# An antibody Fv against the Fe-S cluster assembly protein HesB

The target is HesB from a Streptosporangiales bacterium: MLALTDNAVSVIRQLASTTETPETTGVRIATSDEETLSLALAPEATDGDQVVENQGARVYLAGDAATLLNDRTLDAAVEEDGSVQFFVAPDAPETPQEG

The starting Fv, with each chain numbered sequentially: VH: EVQLVESGGGLVKPGGSLKLSCAASGFTFSNFAMSWVRQSPEKRLEWVATISPNGGITYYPDSVKGRFTISRDNAKNTLYLQMSSLRSDDTAIYYCTRDLMLLFVLGYWGQGTILTVSS VL: DIVVTQSPKFMSTSAGDRVSITCKARQDISLFLNWYQQKPGQSPKLLIYRASFRHTGVPDRFTGSGSGTDFTLTISSVQSEDVADYFCQQERTVHMTFGAGTKLELK

Backbone model:
């Protein structure tokens, strides 16, 4: 199952709350023909989606995205210009890497 | 089409420093994590560094930690590797790589630039 | 770091043969195993990711299988252009590691 960092939870909740959208609004992740992940707000799950929920943040995983992201961690950051950047990370080693 | 072109390799004495560059084109550079991977003369592949899409998070193996710094300039579509305290076992071809979509899937590789460290 | 071990180190085969290369991880890495091809004089190229997904443009004669600790790359009918070194790579953690490689030659 895909895990969400505290940053990702916070960002997803913020994105879902800044529009006039249903309470079920979350981020939907799908694969593209170009072997990239596409992320967009979705008001609800599509039939066949895997649903990940953590502390009011919802992620909907379509098709191959659910398989490819299984046992990974979704993280997020807000850039200085206000744009949101999501990224997927493997598990950290036992010793933290500080750069 | 994804293109990655490394440059900056050369001959350096032990203890020296060198900065590698990788010019990226054919994709939105700031959307992707980037890595450096090296290949020894014995053909062994070793991961060297990874940097997140916005540059805020970096990862290194113990073999280079504290000596190498990965960085990126998203305005210039360029990835960098600053290397210092170089040793003979840093001799390798250094490849710039772009993540596919799952942070450590090395989807696209440049042609490499050669670093030789010798006295 | 997670060690992955490839076998065989060398393989000599005839065009049209079916060949398999194995990669064994010392611990469970789920599906986090990728395969690369490096033709003589070229950089590595991704073949298979997440154990079984073919990268765009990879011929369907290349298949990956396995999970957990044991993984296999199979070439169903070897072509002359498949002469290369093949590497597996685990990405279960941020500290990715590569196998030592398998050299495939034609007789």
């Amino acid at each position: 199952m895909l895990a969400l960092t505290d940053n990702a939870v916070s960002v997803i909740r913020q994105l879902a709350s800044t529009t006039e959208t249903p309470e079920t609004t979350g981020v939907r992740i799908a694969t593209s023909d170009e072997e990239t992940l596409s992320l967009a707000l979705a008001p609800e799950a599509t039939d066949g989606d895997q649903v990940v929920e953590n502390q009011g943040a919802r992620v909907y995983l379509a098709g191959d995205a659910a398989t490819l992201l299984n046992d990974r961690t979704l993280d997020a950051a807000v850039e200085e210009d206000g744009s949101v950047q999501f990224f997927v990370a493997p598990d950290a080693p036992e010793t933290p890497q500080e750069g | 089409e994804v293109q990655l072109v490394e440059s900056g390799g050369g001959l350096v004495k032990p203890g020296g420093s060198l900065k590698l560059s990788c010019a990226a084109s054919g994709f939105t550079f700031s959307n992707f994590a980037m890595s450096w991977v090296r290949q020894s003369p014995e053909k062994r592949l070793e991961w060297v560094a990874t940097i997140s899409p916005n540059g805020g998070i970096t990862y290194y193996p113990d073999s280079v930690k504290g000596r190498f710094t990965i960085s990126r300039d998203n305005a210039k579509n360029t990835l960098y590797l600053q290397m210092s305290s170089l040793r003979s076992d840093d001799t390798a071809i250094y490849y710039c790589t772009r993540d596919l979509m799952l942070l450590f899937v090395l989807g696209y590789w440049g042609q490499g630039t050669i670093l030789t460290v010798s006295s | 770091d997670i060690v992955v071990t490839q076998s065989p180190k060398f393989m000599s085969t005839s065009a049209g043969d079916r060949v398999s290369i194995t990669c064994k991880a010392r611990q469970d890495i789920s599906l986090f195993l990728n395969w690369y091809q490096q033709k003589p004089g070229q950089s590595p190229k991704l073949l298979i990711y997440r154990a079984s997904f073919r990268h765009t443009g990879v011929p369907d004669r290349f298949t990956g299988s396995g999970s957990g600790t044991d993984f296999t790359l199979t070439i169903s009918s070897v072509q002359s252009e498949d002469v290369a070194d093949y590497f597996c790579q685990q990405e279960r953690t941020v500290h990715m590691t590569f196998g030592a490689g398998t050299k495939l030659e034609l007789k």

All structures and outcomes here are model predictions, not experimental results.

## 1. Heavy N31S

Heavy N31S is predicted to bind about as tightly as the starting design, which remains the reference. In CDR-H1, N31 has no steady contact with the target, and the shorter serine only grazes target Q85. Exchanging small polar side chains at the rim of the interface seems to matter little.

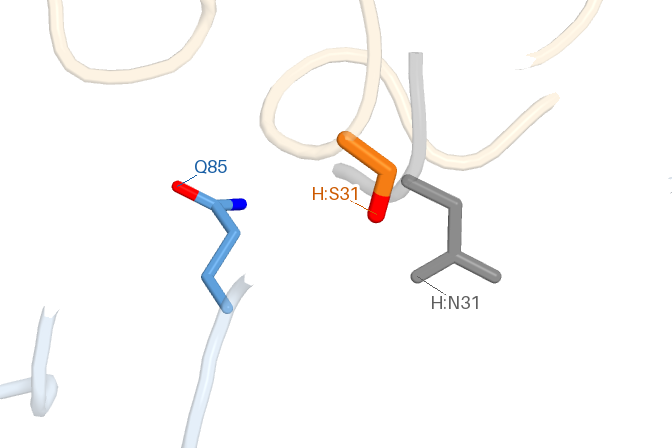
Heavy N31S beside target Q85, with the old side chain in gray, the new one in orange and target residues in blue. Dashes in these pictures mark polar contacts in a single prediction; the text goes by what most predictions agree on, which may be fewer bonds.

## 2. Heavy N31S + S52N

Heavy N31S + S52N behaves as an improved binder in the prediction and becomes the reference. S31 again brushes target Q85. In CDR-H2, S52 makes no steady contact, whereas the longer asparagine just reaches F87 on a target strand. Since N31S alone is neutral, S52N is the likely source of the gain, perhaps by filling space beside the aromatic ring, though so light a contact is only a partial explanation.

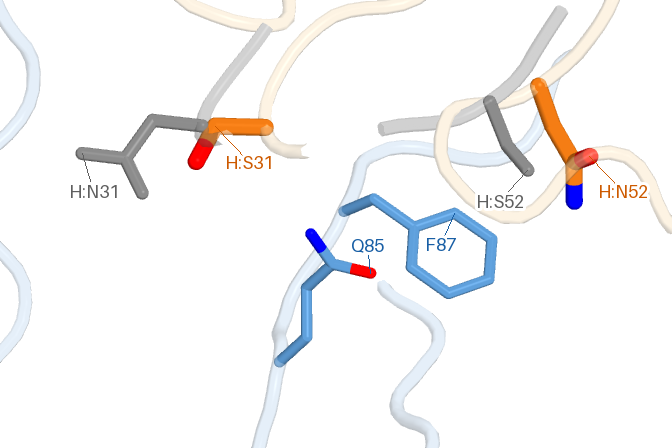
Heavy S52N and N31S with target Q85 and F87.

## 3. Heavy Y59V + L102V

Heavy Y59V + L102V is expected to bind far more weakly than the reference and is dropped. Beforehand, Y59 in CDR-H2 has no steady contact, while L102 in CDR-H3 lightly touches target L37, F86 and V88. Afterwards, the Fv cannot be placed on the target with confidence. Valine is smaller and branches close to the backbone, so it may withdraw from that hydrophobic patch or disturb either loop. Neither change can be singled out.

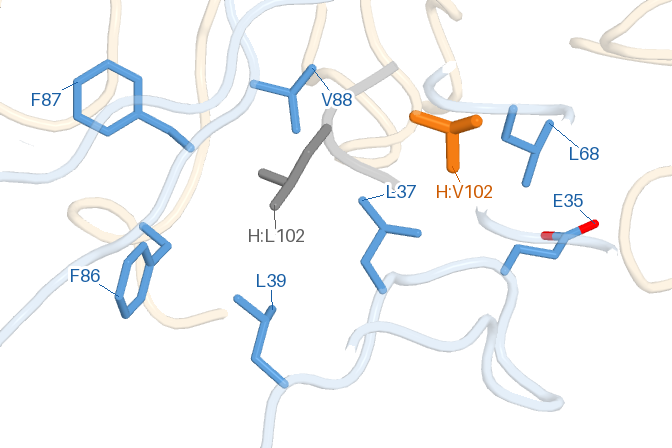
Heavy L102V among target residues including L37, F86 and V88.

## 4. Light E91D

The binding prediction for light E91D is a large gain, and this candidate becomes the reference. In CDR-L3, glutamate and aspartate each make a salt bridge and a backbone hydrogen bond with R72 in a target loop. The new contacts appear on the heavy chain: N52 settles against target F87, N54 forms a backbone hydrogen bond with Q85, and I57 meets P93.

Aspartate carries the same charge on a side chain one methylene shorter. It plausibly holds R72 at a distance that lets the whole Fv seat better.

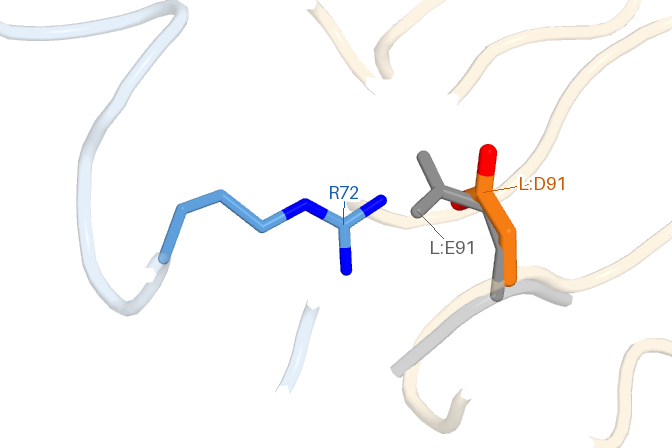
Light E91D with target R72.

## 5. Heavy A33L + light S30G

With heavy A33L + light S30G, predicted binding is looser, so the reference stands. A33 in CDR-H1 rests against target F87, but leucine only skims V88. Light position 30 has no steady contact with either side chain. Heavy S30 and N54 lose their backbone hydrogen bonds with target Q85, and heavy F104 leaves V88 while gaining contact with R72. The larger leucine may push the heavy chain off the strand, although this pair cannot separate the two changes.

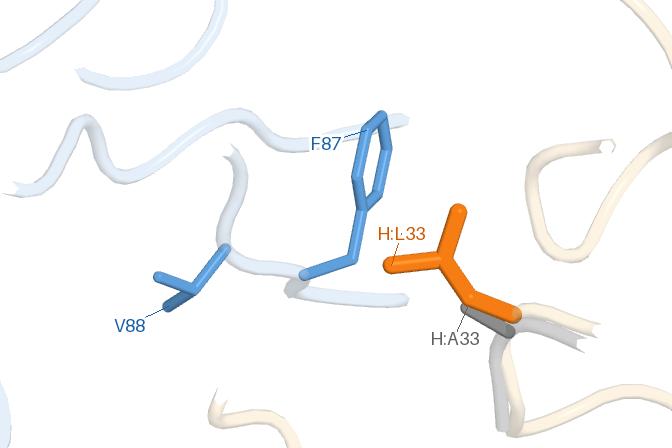
Heavy A33L with target F87 and V88.

## 6. Heavy F104Y + light V94Y

Heavy F104Y + light V94Y is modelled as a compromised binder and is not kept. F104 in CDR-H3 lies along target F87, V88, A89 and P90, and tyrosine keeps all but F87. Light position 94 stays against P90. Light R92 gains a backbone hydrogen bond with target R72, but heavy N52, N54 and L103 lose their respective contacts with F87, Q85 and L69. An added hydroxyl on a largely nonpolar surface, or added bulk near P90, could unsettle the fit.

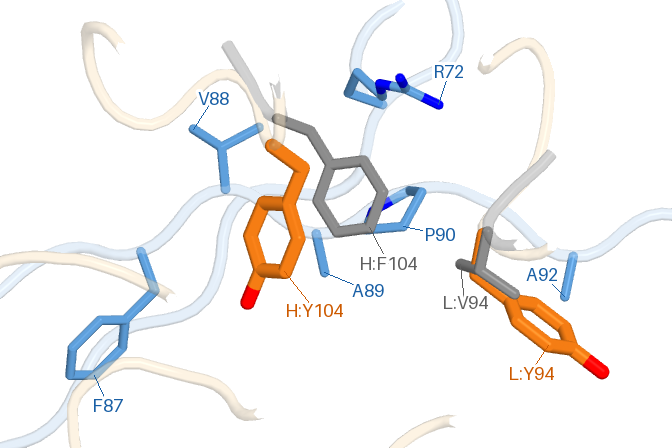
Heavy F104Y and light V94Y near target F87, V88, A89 and P90.

## 7. Heavy I57L + L100I

Heavy I57L + L100I is predicted to make the Fv bind far less strongly, and the reference is retained. In CDR-H2, leucine gives up the contact of I57 with target P93. In CDR-H3, position 100 grazes E35 before and after. Heavy L103 loses target L69 and light T56 loses its packing against E35, while light R92 gains a backbone hydrogen bond with R72. These modest shifts do not explain so large a loss. Both changes move only a side-chain branch, which may affect loop shape.

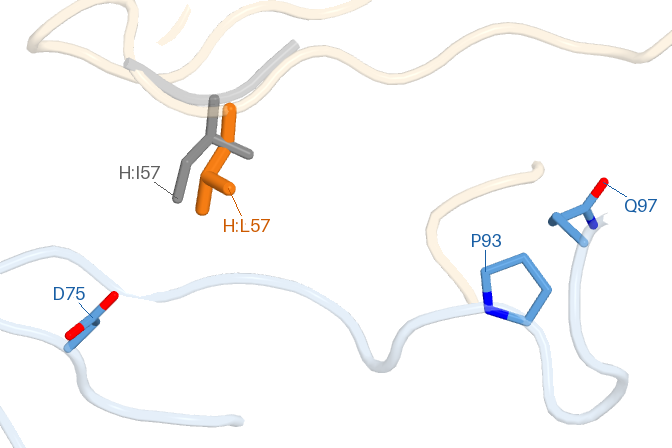
Heavy I57L near target D75, P93 and Q97.

## 8. Heavy P53G + light Y49L

For heavy P53G + light Y49L, the computed outcome is a large loss of binding, and both changes are discarded. P53 in CDR-H2 sits against target F87, while the framework residue Y49 hydrogen-bonds to E35 and leans on helical L68. No reliable bound arrangement emerges for the candidate. Glycine removes both the contact surface and the rigidity of proline, and leucine lacks the ring and hydroxyl of tyrosine. Either could be responsible.

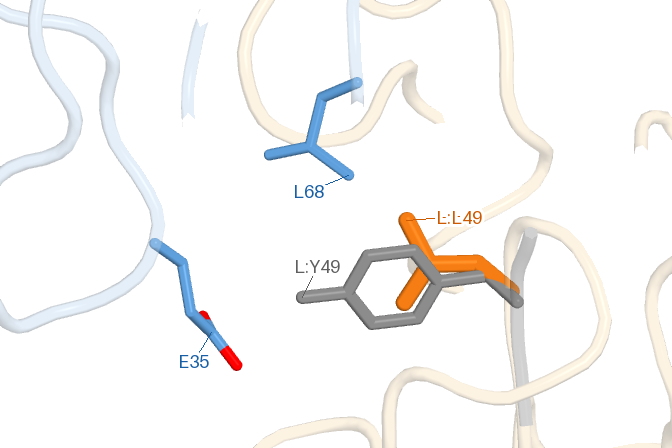
Light Y49L with target E35 and L68.

## 9. Heavy F104Y + light Y49S

Heavy F104Y + light Y49S is predicted to bind far more loosely, leaving the reference in place. The original rings cover target F87 to P90 and L68, respectively, and with both changed the model finds no convincing complex. Serine keeps a hydroxyl but has little of the reach or surface of tyrosine. Candidate 6 still docks with F104Y, whereas both candidates lacking Y49 do not. This points toward Y49 as an anchor, though it is never changed alone.

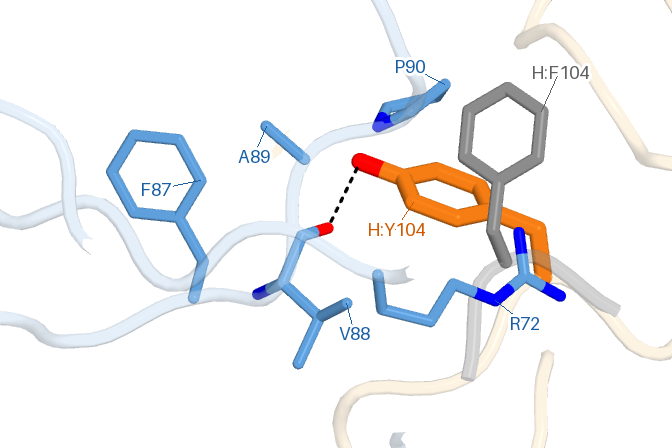
Heavy F104Y with target R72 and F87 to P90.

## 10. Light R50K + D91G

Light R50K + D91G behaves as a severely compromised binder in the model and is set aside. R50 in CDR-L2 lies against target L68 and hydrogen-bonds to its backbone, despite being near the like-charged R72. D91 supplies the salt bridge to R72. After the changes, the binding mode is too uncertain to describe. Glycine cannot form that bridge, and lysine lacks the flat, hydrogen-bonding guanidinium of arginine. Losing the acid fits the sensitivity of position 91 seen in candidate 4, but R50K may contribute.

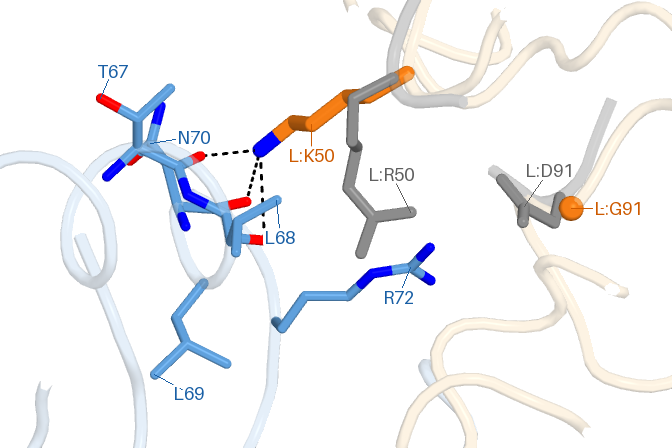
Light R50K and D91G with target T67 to N70 and R72.

## 11. Heavy Y59R + Y108W

Heavy Y59R + Y108W is expected to weaken binding and is not adopted. In the present reference, Y59 rests against target F87, and Y108 in CDR-H3 brushes E35. Neither replacement makes a steady contact. Heavy N54 also loses its backbone hydrogen bond with target Q85, and heavy F104 loses V88. A flexible, charged arginine is probably a poorer neighbor for F87 than an aromatic ring, although the tryptophan may share the blame.

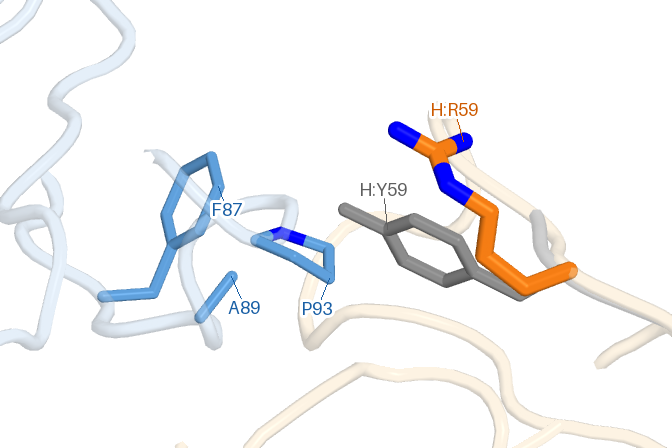
Heavy Y59R near target F87, A89 and P93.

## 12. Heavy M101K

The prediction for heavy M101K is essentially no change in binding, so the reference keeps methionine. M101 in CDR-H3 packs against target E35, T36 and L37, while lysine only skims T36, L37 and L39 and forms no salt bridge with E35. Neighboring heavy L102 now nestles against L37, F86 and V88, which may offset the losses.

Heavy I57 also loses P93, heavy L103 loses L69, and light Y49 loses its hydrogen bond to E35. None of these contacts appears indispensable, so any special value of Y49 may lie more in its ring.

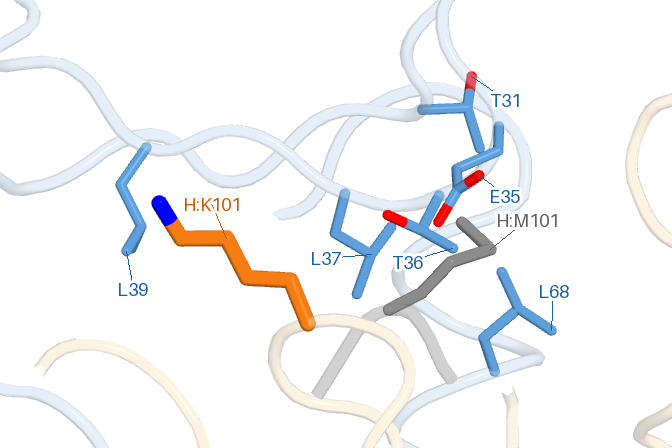
Heavy M101K with target residues including E35, T36, L37 and L39.

## 13. Heavy A33L

On its own, heavy A33L is predicted to bind more loosely than the reference and is not retained. The close fit of alanine against target F87 gives way to glancing contacts with F87 and V88. As in candidate 5, heavy S30 and N54 lose their backbone hydrogen bonds with Q85, and heavy F104 meets R72. Heavy I57 also leaves P93. Leucine therefore suffices for a loss without light S30G, probably because it is too large to let the surrounding loops sit close.

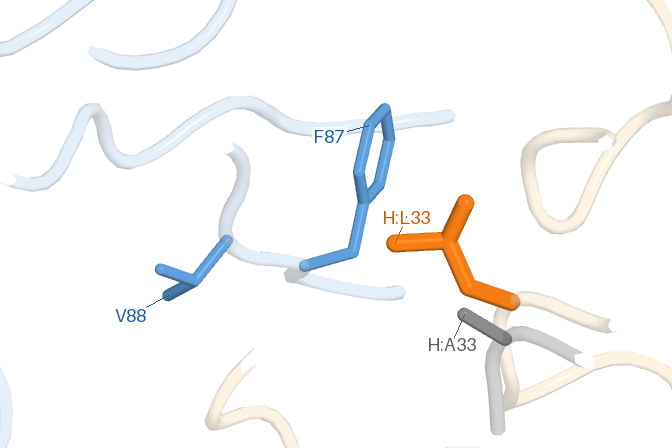
Heavy A33L beside target F87 and V88.

## 14. Light V94T

Light V94T is modelled as a binder equivalent to the reference, which keeps valine. Both side chains rest against target P90 from CDR-L3. Threonine has nearly the shape of valine, with a hydroxyl replacing a methyl group, so this site seems to tolerate some polarity when size is preserved.

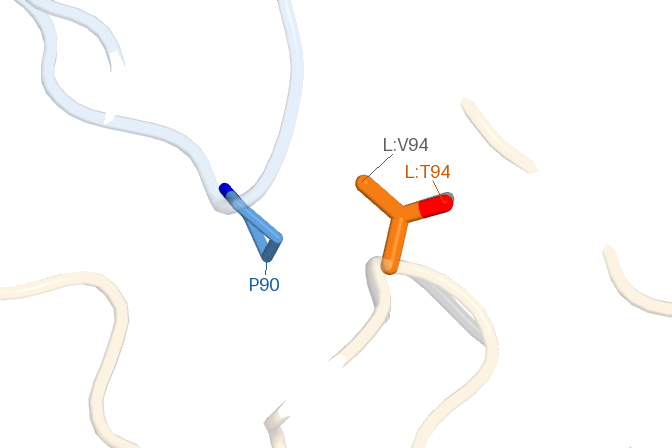
Light V94T with target P90.

## 15. Light F32Y

Light F32Y is expected to leave binding strength about the same, and the reference is unchanged. F32 in CDR-L1 lies against target D71 and R72. Tyrosine stays against R72, gives up D71 and hydrogen-bonds to the backbone of N70, while light T56 loses its packing against E35. The new bond may merely repay the lost packing and the cost of stripping water from the hydroxyl.

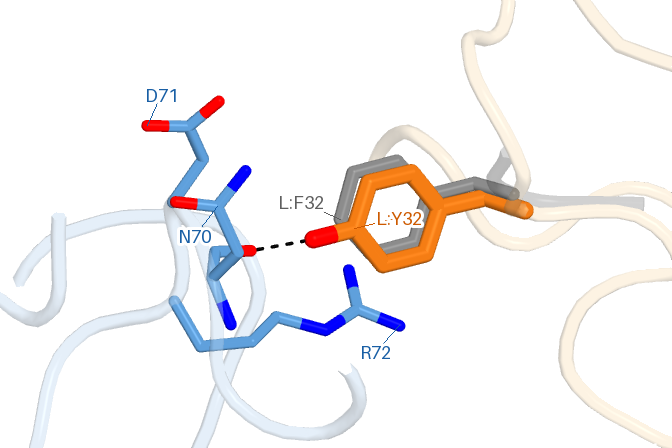
Light F32Y with target N70, D71 and R72.

## What HesB wants from a binder

The best design is candidate 4, which carries heavy N31S + S52N and light E91D. It is predicted to bind far better than the start, with a confidently modelled interface.

Its sequence: VH: EVQLVESGGGLVKPGGSLKLSCAASGFTFSSFAMSWVRQSPEKRLEWVATINPNGGITYYPDSVKGRFTISRDNAKNTLYLQMSSLRSDDTAIYYCTRDLMLLFVLGYWGQGTILTVSS VL: DIVVTQSPKFMSTSAGDRVSITCKARQDISLFLNWYQQKPGQSPKLLIYRASFRHTGVPDRFTGSGSGTDFTLTISSVQSEDVADYFCQQDRTVHMTFGAGTKLELK

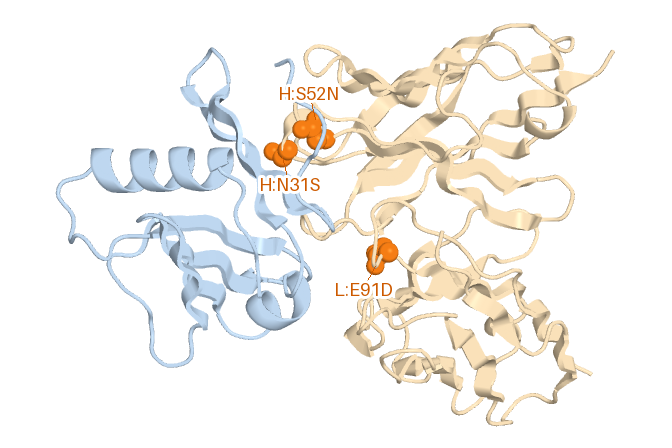
The final complex, with the target in pale blue, the binder in pale orange and side chains that differ from the start as orange spheres.

The predictions favor a short acid at light 91 facing target R72, with an aromatic ring at light 32 alongside. Around target F87, they favor a close-fitting cluster on the heavy chain: small A33, N52, rigid P53 and aromatic Y59, with F104 extending the nonpolar contact to P90. This fit accompanies backbone hydrogen bonds between target Q85 and heavy S30 and N54.

Across the interface, light Y49, R50 and F53 cover the target helix around L68, while light Y49, H55 and T56 offer hydrogen bonds to E35. The model accepts serine or asparagine at heavy 31, lysine at heavy 101, threonine at light 94 and tyrosine at light 32.

The predictions argue most directly against extra bulk at heavy 33. On the weaker evidence of paired changes, they also discourage removing the acid at light 91, replacing light Y49 or R50, altering the rings around target F87, and reshaping the aliphatic side chains at heavy 57, 100 and 102.